# Interface edits in a minibinder against a GNAT acetyltransferase

The starting design was a largely helical, 84-residue minibinder modelled against an acetyltransferase (GNAT) domain-containing protein from Pseudomonadota.

Target sequence: MNVRNNGFVPAAVLLRPAEVVDVDGMVQCVQMAYQHFVARIGQPPAPMLDDYARLIHERMVFVAMAASTVAGVLVLRETDEGFLLDNVAVHPTYQRQGIGKMLLDHAEQCALAAGHDSIFLYTNELMVENRYLYARIGYREYDRRTEQGLSRIYMRKHLVAV

Starting binder sequence: LSLSRLLRVSPELFDEIAQEMVDNVAEYLADLDPEIAEKYKEFFEEQIEKYPGDMGGFLEMMEETLADELGIDYVDAQGDYEPT

Structure prediction before any mutation:
Amino acid sequence: MNVRNNGFVPAAVLLRPAEVVDVDGMVQCVQMAYQHFVARIGQPPAPMLDDYARLIHERMVFVAMAASTVAGVLVLRETDEGFLLDNVAVHPTYQRQGIGKMLLDHAEQCALAAGHDSIFLYTNELMVENRYLYARIGYREYDRRTEQGLSRIYMRKHLVAV
Amino acid sequence: LSLSRLLRVSPELFDEIAQEMVDNVAEYLADLDPEIAEKYKEFFEEQIEKYPGDMGGFLEMMEETLADELGIDYVDAQGDYEPT
Repeated sequence: MNVRNNGFVPAAVLLRPAEVVDVDGMVQCVQMAYQHFVARIGQPPAPMLDDYARLIHERMVFVAMAASTVAGVLVLRETDEGFLLDNVAVHPTYQRQGIGKMLLDHAEQCALAAGHDSIFLYTNELMVENRYLYARIGYREYDRRTEQGLSRIYMRKHLVAV
Repeated sequence: LSLSRLLRVSPELFDEIAQEMVDNVAEYLADLDPEIAEKYKEFFEEQIEKYPGDMGGFLEMMEETLADELGIDYVDAQGDYEPT
């Protein structure tokens, strides 16, 4: 539906590398996206505690911009175990508009460009809705690791450069 | 790739998440057609009690219903891909 008749005109979403000026917007986006998980797991998820000013210099960090608002955040990292989808967050105001899919597609493109034939992630066992979504887009569980009483589910997607 | 039968949780957690997933879909549908949103919100809420603890089965049912009856991709309707 490219008809802008639902009560507002959505701004074009621009995906680009994050810059230091984006840090405050990124923090707000991540806080808003993750805040409802705090009650479920009893503590803030790790992304809510990260230092985004530091991450911009240490990892592959991208923002999805709706005009001047950070609508999404993507953090990627090469590791000894492969190409990691470290964090993906979409601001609740902008959810269900395709931004999450855009970020995940970009993550796969980055993995392929870096010479990887797969991309992986881990997620808290209590985030079962996310496990379902990742399975639907081609991730498969391959490991479980219990750390300090928390179970992490490791999932990997094989990438095909067609 | 169906992992639906591998996603079971406590009944209390199931009720919380299932309702959240229903609310997400209803919000998505309301932007398209408020009458359809109300109809399917009520339908999916009725299904919650039929799948106690069976998160995978519930989500698979929701996905199939959206695809078969509305032509809607479940992934688009939920739109939240946050790993932790």

The binder's first helix ran past target Arg40, Glu129 and Arg96. Its N-terminal loop and third and fourth helices gathered around the target helix spanning Val128 to Ile137, while its C-terminal tail reached target Ala33 and Tyr34. All structures and changes in binding described here were computed, and none was checked by experiment. Each variant was compared with the reference, the best design up to that point.

## The first helix and the C-terminal segment

Glu16Ile/Met21Phe/Tyr28His altered the first helix, where Glu16 had no consistent partner, Met21 lay against target Glu129 and Tyr28 grazed target Arg96. The variant came out far behind in the prediction. It could not be placed reliably on the target, leaving the cause unresolved.

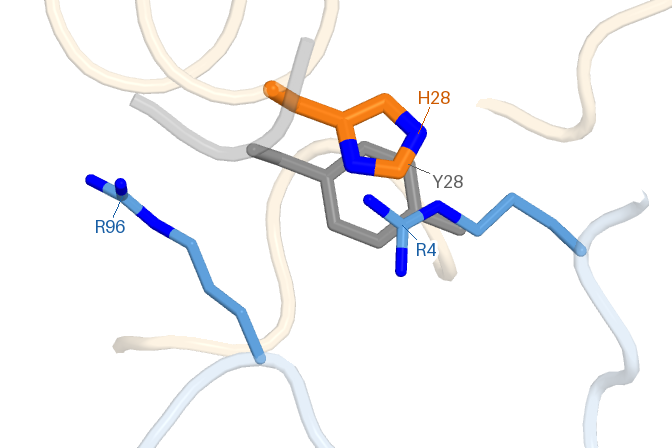
Tyr28His near target Arg4 and Arg96, with the old side chain gray, the new one orange and target residues blue. Each close-up shows one of several predicted models, with close polar atoms joined by dashes; the text counts only contacts that most of the models share.

In Glu20Asp/Tyr81Ser, the original glutamate formed a salt bridge with target Arg40, and the tyrosine nestled among target Gly100, Lys101, Leu104, Leu133 and Ile137. This variant was expected to be a much weaker binder. No dependable pose emerged. Removing a ring from a largely hydrophobic pocket may have been costly, although neither edit was tested alone.

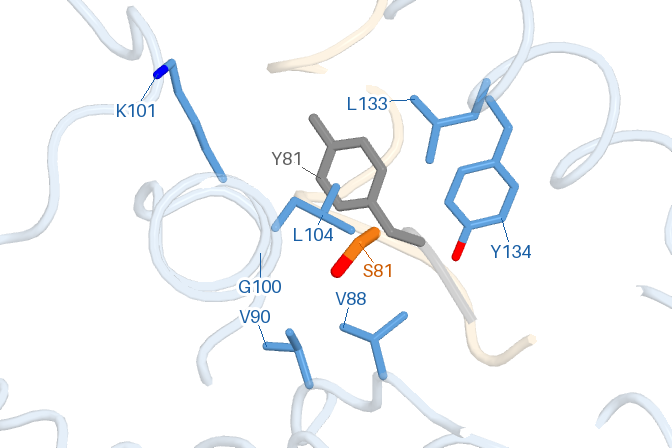
Tyr81Ser among target Lys101, Leu104, Leu133 and Tyr134.

Glu20Gln/Glu82Met removed two charges. Glu20 paired with target Arg40 but also lay near the like-charged Glu129, while Glu82 rested on target Ala33 and made a backbone hydrogen bond to Asn130. The pair was predicted to stabilize the complex and was carried forward. Gln20 only brushed target His36 and Arg40, whereas Met82 kept the old contacts and added target Tyr34 and Phe37. Nonpolar packing on these rings, relief of repulsion, or both may have outweighed the lost salt bridge.

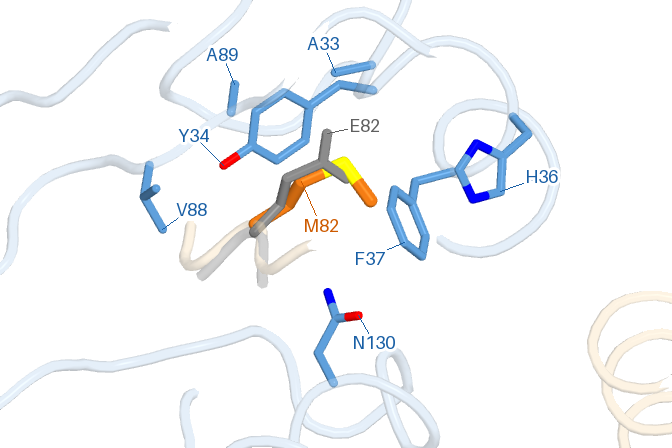
Glu82Met beside target Ala33, Tyr34, Phe37 and Asn130.

Gly79Glu/Pro83Ile replaced a glycine that skimmed target Arg96 and a proline that contacted target Asn87, Val88 and Tyr134, with a backbone hydrogen bond to Tyr34. The variant came out ahead in the prediction and became the reference. Ile83 retained only target Val88, but Glu79 hydrogen-bonded to the backbone of target Gly98, Ile99 and Lys101. Backbone amides are good partners for a carboxylate, which could explain the gain.

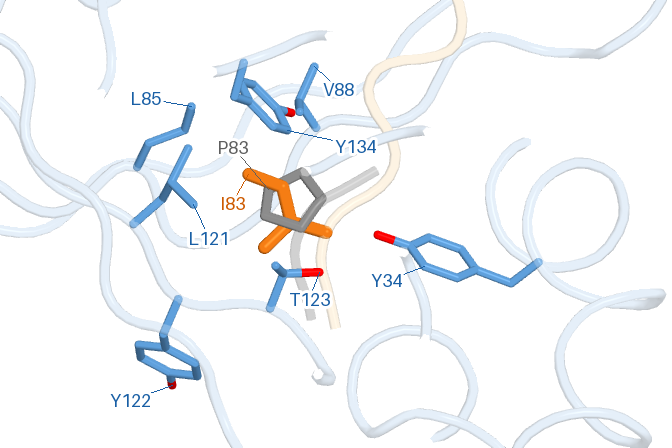
Pro83Ile with target Tyr34, Val88 and Tyr134.

## Around the target helix bearing Tyr132

Glu63Asp/Tyr74Phe shortened an acid bonded to target Tyr132 and Arg136 and removed the hydroxyl from a ring lying on target Tyr132 and Leu133. The result was expected to be a stronger binder, and both edits were kept. Those contacts survived, Asp63 added packing against target Tyr132, and the pose shifted, with binder Glu16 and Asp73 forming salt bridges to target Arg40 and Arg136, respectively. The smaller side chains may have allowed a closer fit.

In this new reference, binder Asp80 held the target loop around Gly98, Met82 occupied the target's Leu104 pocket in place of binder Tyr81, and Ile83 faced target Tyr34 and Phe37.

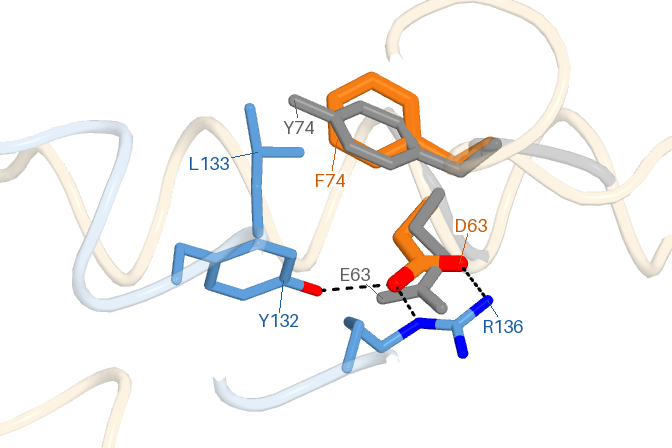
Glu63Asp/Tyr74Phe against target Tyr132, Leu133 and Arg136.

Met21Ala/Leu32Phe/Glu69Leu changed the methionine lying on target Glu129, a leucine grazing target Asn5 and a glutamate without a steady partner. Together the edits were predicted to destabilize the complex severely. The model found no trustworthy placement, so contacts offered no explanation.

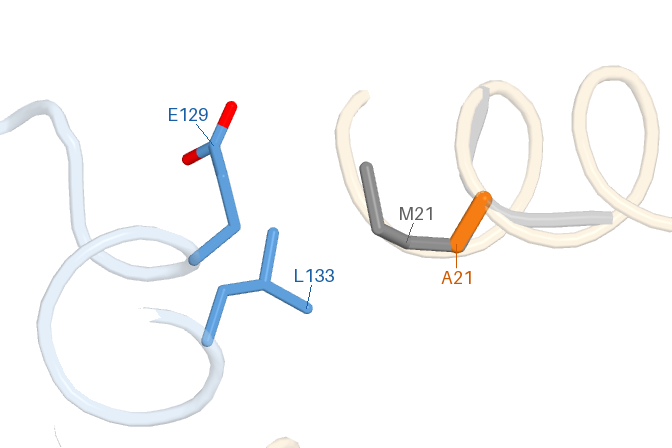
Met21Ala near target Glu129 and Leu133, with the variant superimposed on the earlier design's pose.

Gln78Tyr/Tyr81Ser involved residues resting on target Leu133 and Gln95, respectively. The variant came out about level in the prediction and was not adopted. Tyr78 still met Leu133, and Ser81 scarcely reached Gln95. Serine was probably tolerated here because Tyr81 had already left the hydrophobic pocket.

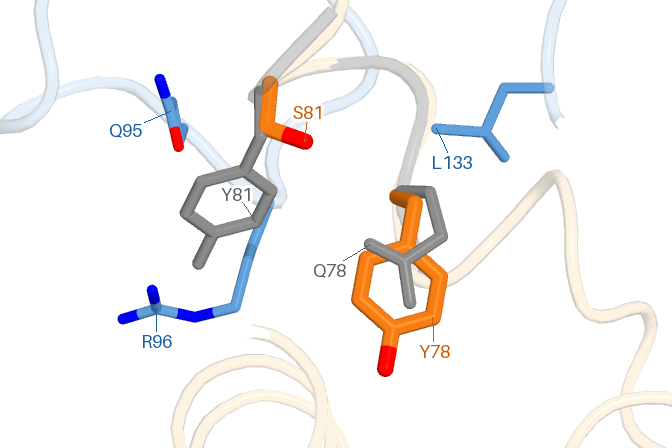
Gln78Tyr/Tyr81Ser with target Gln95, Arg96 and Leu133.

Leu6Ile/Glu60Arg altered residues in glancing contact with target Arg131 and Tyr132, respectively. Predicted binding was essentially unchanged, and the reference stood. Ile6 had no lasting contact and Arg60 remained marginal, suggesting that both positions were too peripheral to matter much.

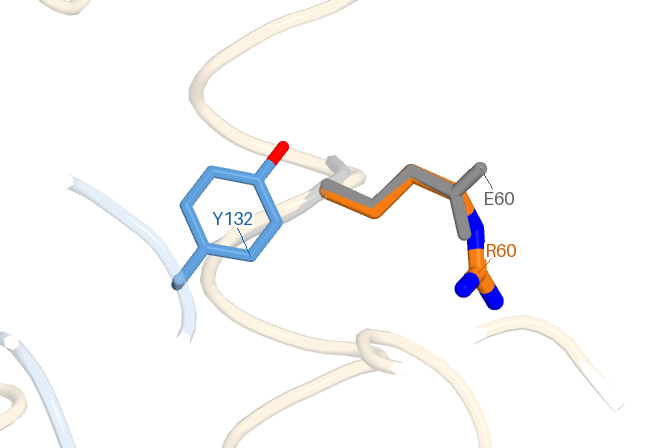
Glu60Arg beside target Tyr132.

## The tail and the target loop around Gly98

Before Met82Leu/Ile83Gln, Met82 sat against target Leu104, Leu133 and Tyr134, while Ile83 covered target Tyr34, Phe37 and Met127 and made backbone hydrogen bonds to Asn130 and Tyr134. The variant was expected to be a weaker binder and was set aside. Leu82 traded target Leu104 for Asn130, and Gln83 lost Met127 while hydrogen-bonding to target Ala33 and Asn130. The polar bonds perhaps failed to repay the reduced hydrophobic packing.

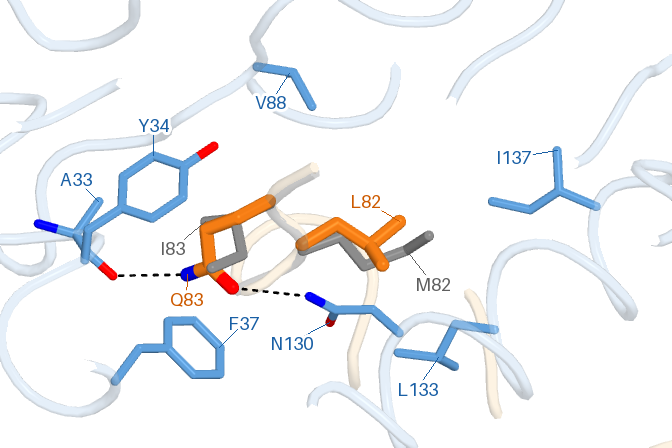
Met82Leu/Ile83Gln among target Tyr34, Phe37, Asn130 and Leu133.

Leu6Trp/Glu27Asp/Asp80Asn changed a leucine skimming target Arg131, a glutamate salt-bridged to target Arg96, and an aspartate hydrogen-bonded to the target backbone from Arg96 through Gly100. It came out behind in the prediction. The pose shifted, Trp6 stayed peripheral, Asp27 lost the salt bridge, and Asn80 contacted only target Gln95. A neutral amide probably suited the loop's backbone less well than a carboxylate, although that edit was not isolated.

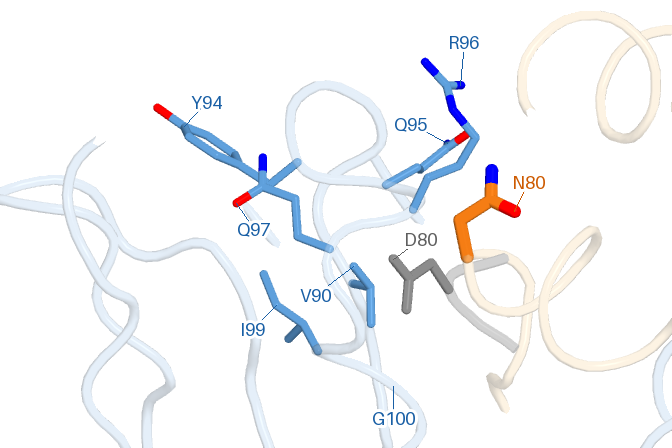
Asp80Asn at target Gln95, Arg96, Gln97, Ile99 and Gly100.

Asp33Ser/Glu60Met/Ile83Val combined a position lacking steady contact, one at the edge of target Tyr132, and the isoleucine on target Tyr34, Phe37 and Met127. The complex was predicted to be about equally stable, so the reference was retained. Ser33 and Met60 gained no partners, and Val83 preserved the isoleucine's contacts. A smaller branched hydrophobe apparently sufficed.

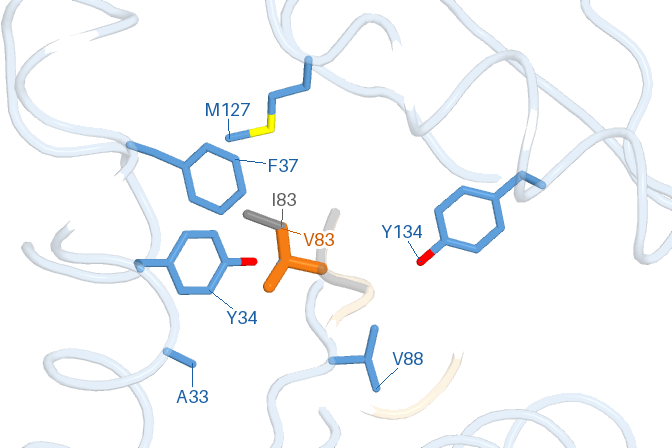
Ile83Val against target Tyr34, Phe37 and Met127.

Leu32Lys/Tyr81Phe/Met82Pro replaced the leucine near target Asn5, the tyrosine on target Gln95 and the pocket-filling methionine. These edits were predicted to destabilize the complex. Lys32 found no stable partner. In a shifted pose, Phe81 took over the pocket and Pro82 moved onto target Tyr34 and Phe37. Binder Asp31 lost its salt bridge to target Arg96, and Asp80 its backbone bond to target Gln95, possibly the price of rearranging the tail.

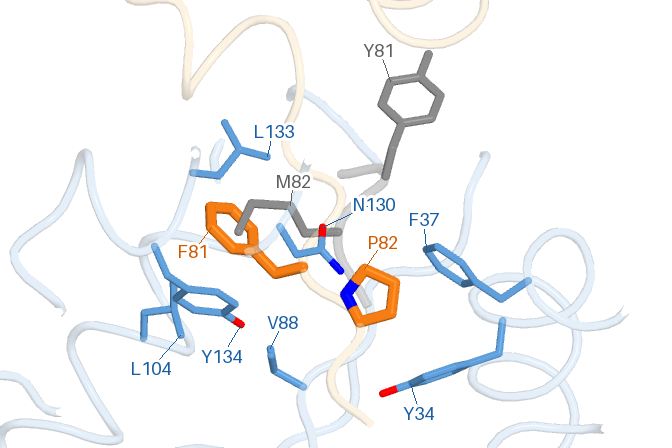
Tyr81Phe/Met82Pro near target Tyr34, Phe37 and Leu104, with the old binder superimposed on the new pose.

In Glu27Asp/Glu79Asp/Ile83Trp, the original residues contacted target Arg96, Lys101 and the Tyr34 patch, respectively. A weaker binder was expected. Asp27 kept its salt bridge this time, although Asp31 lost its own. Asp79 bonded to the target backbone around Gly98 as Asp80 released target Gln97 and Gly98, and Trp83 lacked the contact with target Met127. Competition between the adjacent acids, or the bulk of tryptophan, may have been responsible.

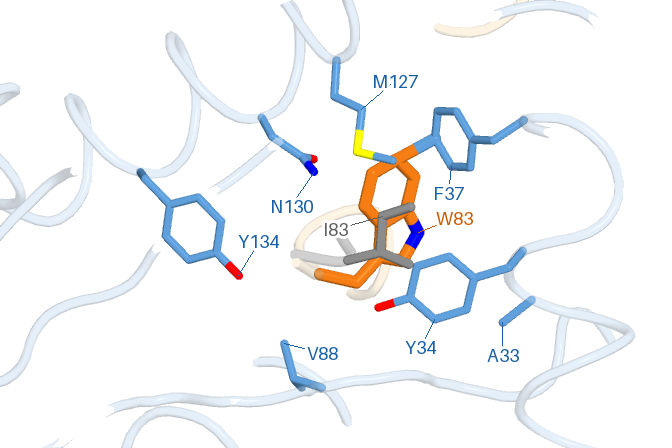
Ile83Trp among target Tyr34, Phe37, Met127 and Asn130.

Tyr81Phe/Met82Pro revisited the residues on target Gln95 and in the Leu104 pocket, leaving binder Leu32 intact. The pair came out behind in the prediction. Phe81 again entered the pocket, Pro82 moved to the aromatic patch, and binder Asp31 lost target Arg96. The setback therefore did not require Leu32Lys and plausibly arose from the tail's altered register.

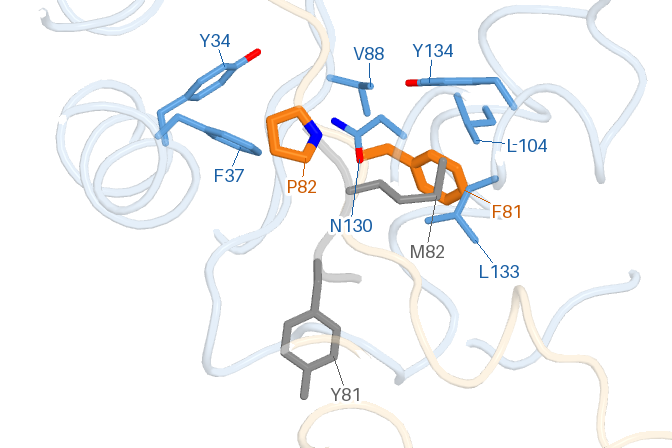
Tyr81Phe/Met82Pro with target Phe37, Leu104 and Tyr134, the old binder overlaid on the new pose.

## The N-terminal loop and first helix

Leu3Ile/Met21Gln/Asn24Gln changed a leucine lightly touching target Arg131, Tyr132 and Ala135, the methionine on target Glu129, and an asparagine by then without a steady partner. The variant was predicted to stabilize the complex and became the reference. Ile3 settled onto target Ala135, Gln21 kept Glu129, and Gln24 remained free. Binder Leu59 also reached target Glu129, while Glu16 lost its salt bridge to target Arg40. Firmer packing at position 3 or a polar neighbor for Glu129 may have helped, but their effects were not separated.

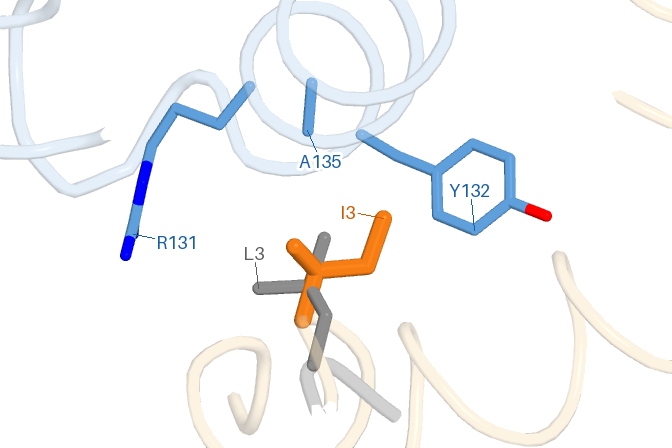
Leu3Ile beside target Arg131, Tyr132 and Ala135.

## The whole interface

This reference was the best design overall and came out far ahead of the start in the prediction. It carried Leu3Ile/Glu20Gln/Met21Gln/Asn24Gln/Glu63Asp/Tyr74Phe/Gly79Glu/Glu82Met/Pro83Ile.

Final binder sequence: LSISRLLRVSPELFDEIAQQQVDQVAEYLADLDPEIAEKYKEFFEEQIEKYPGDMGGFLEMMDETLADELGIDFVDAQEDYMIT

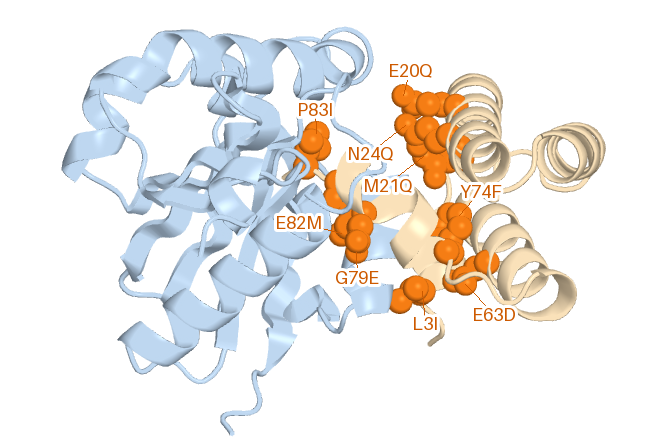
The final complex, with the target pale blue, the binder pale orange and side chains differing from the start shown as orange spheres.

The predictions favored a binder with a carboxylate at position 80 for the target backbone around Gly98, methionine at 82 for target Leu104, Leu133 and Tyr134, and isoleucine or valine at 83 for target Tyr34, Phe37 and Met127. Along the target's Tyr132 helix, the favored design used nonpolar Ile3, Leu7, Leu59, Phe74 and Val75. Its acids at 63 and 73 met target Arg136, and those at 27 and 31 met target Arg96. Position 60 tolerated varied chemistry.

The changes to avoid, each predicted only in combination with others, were neutralizing Asp80, placing glutamine or tryptophan at 83, putting leucine at 82, pairing Phe81 with Pro82, and using alanine or phenylalanine at 21.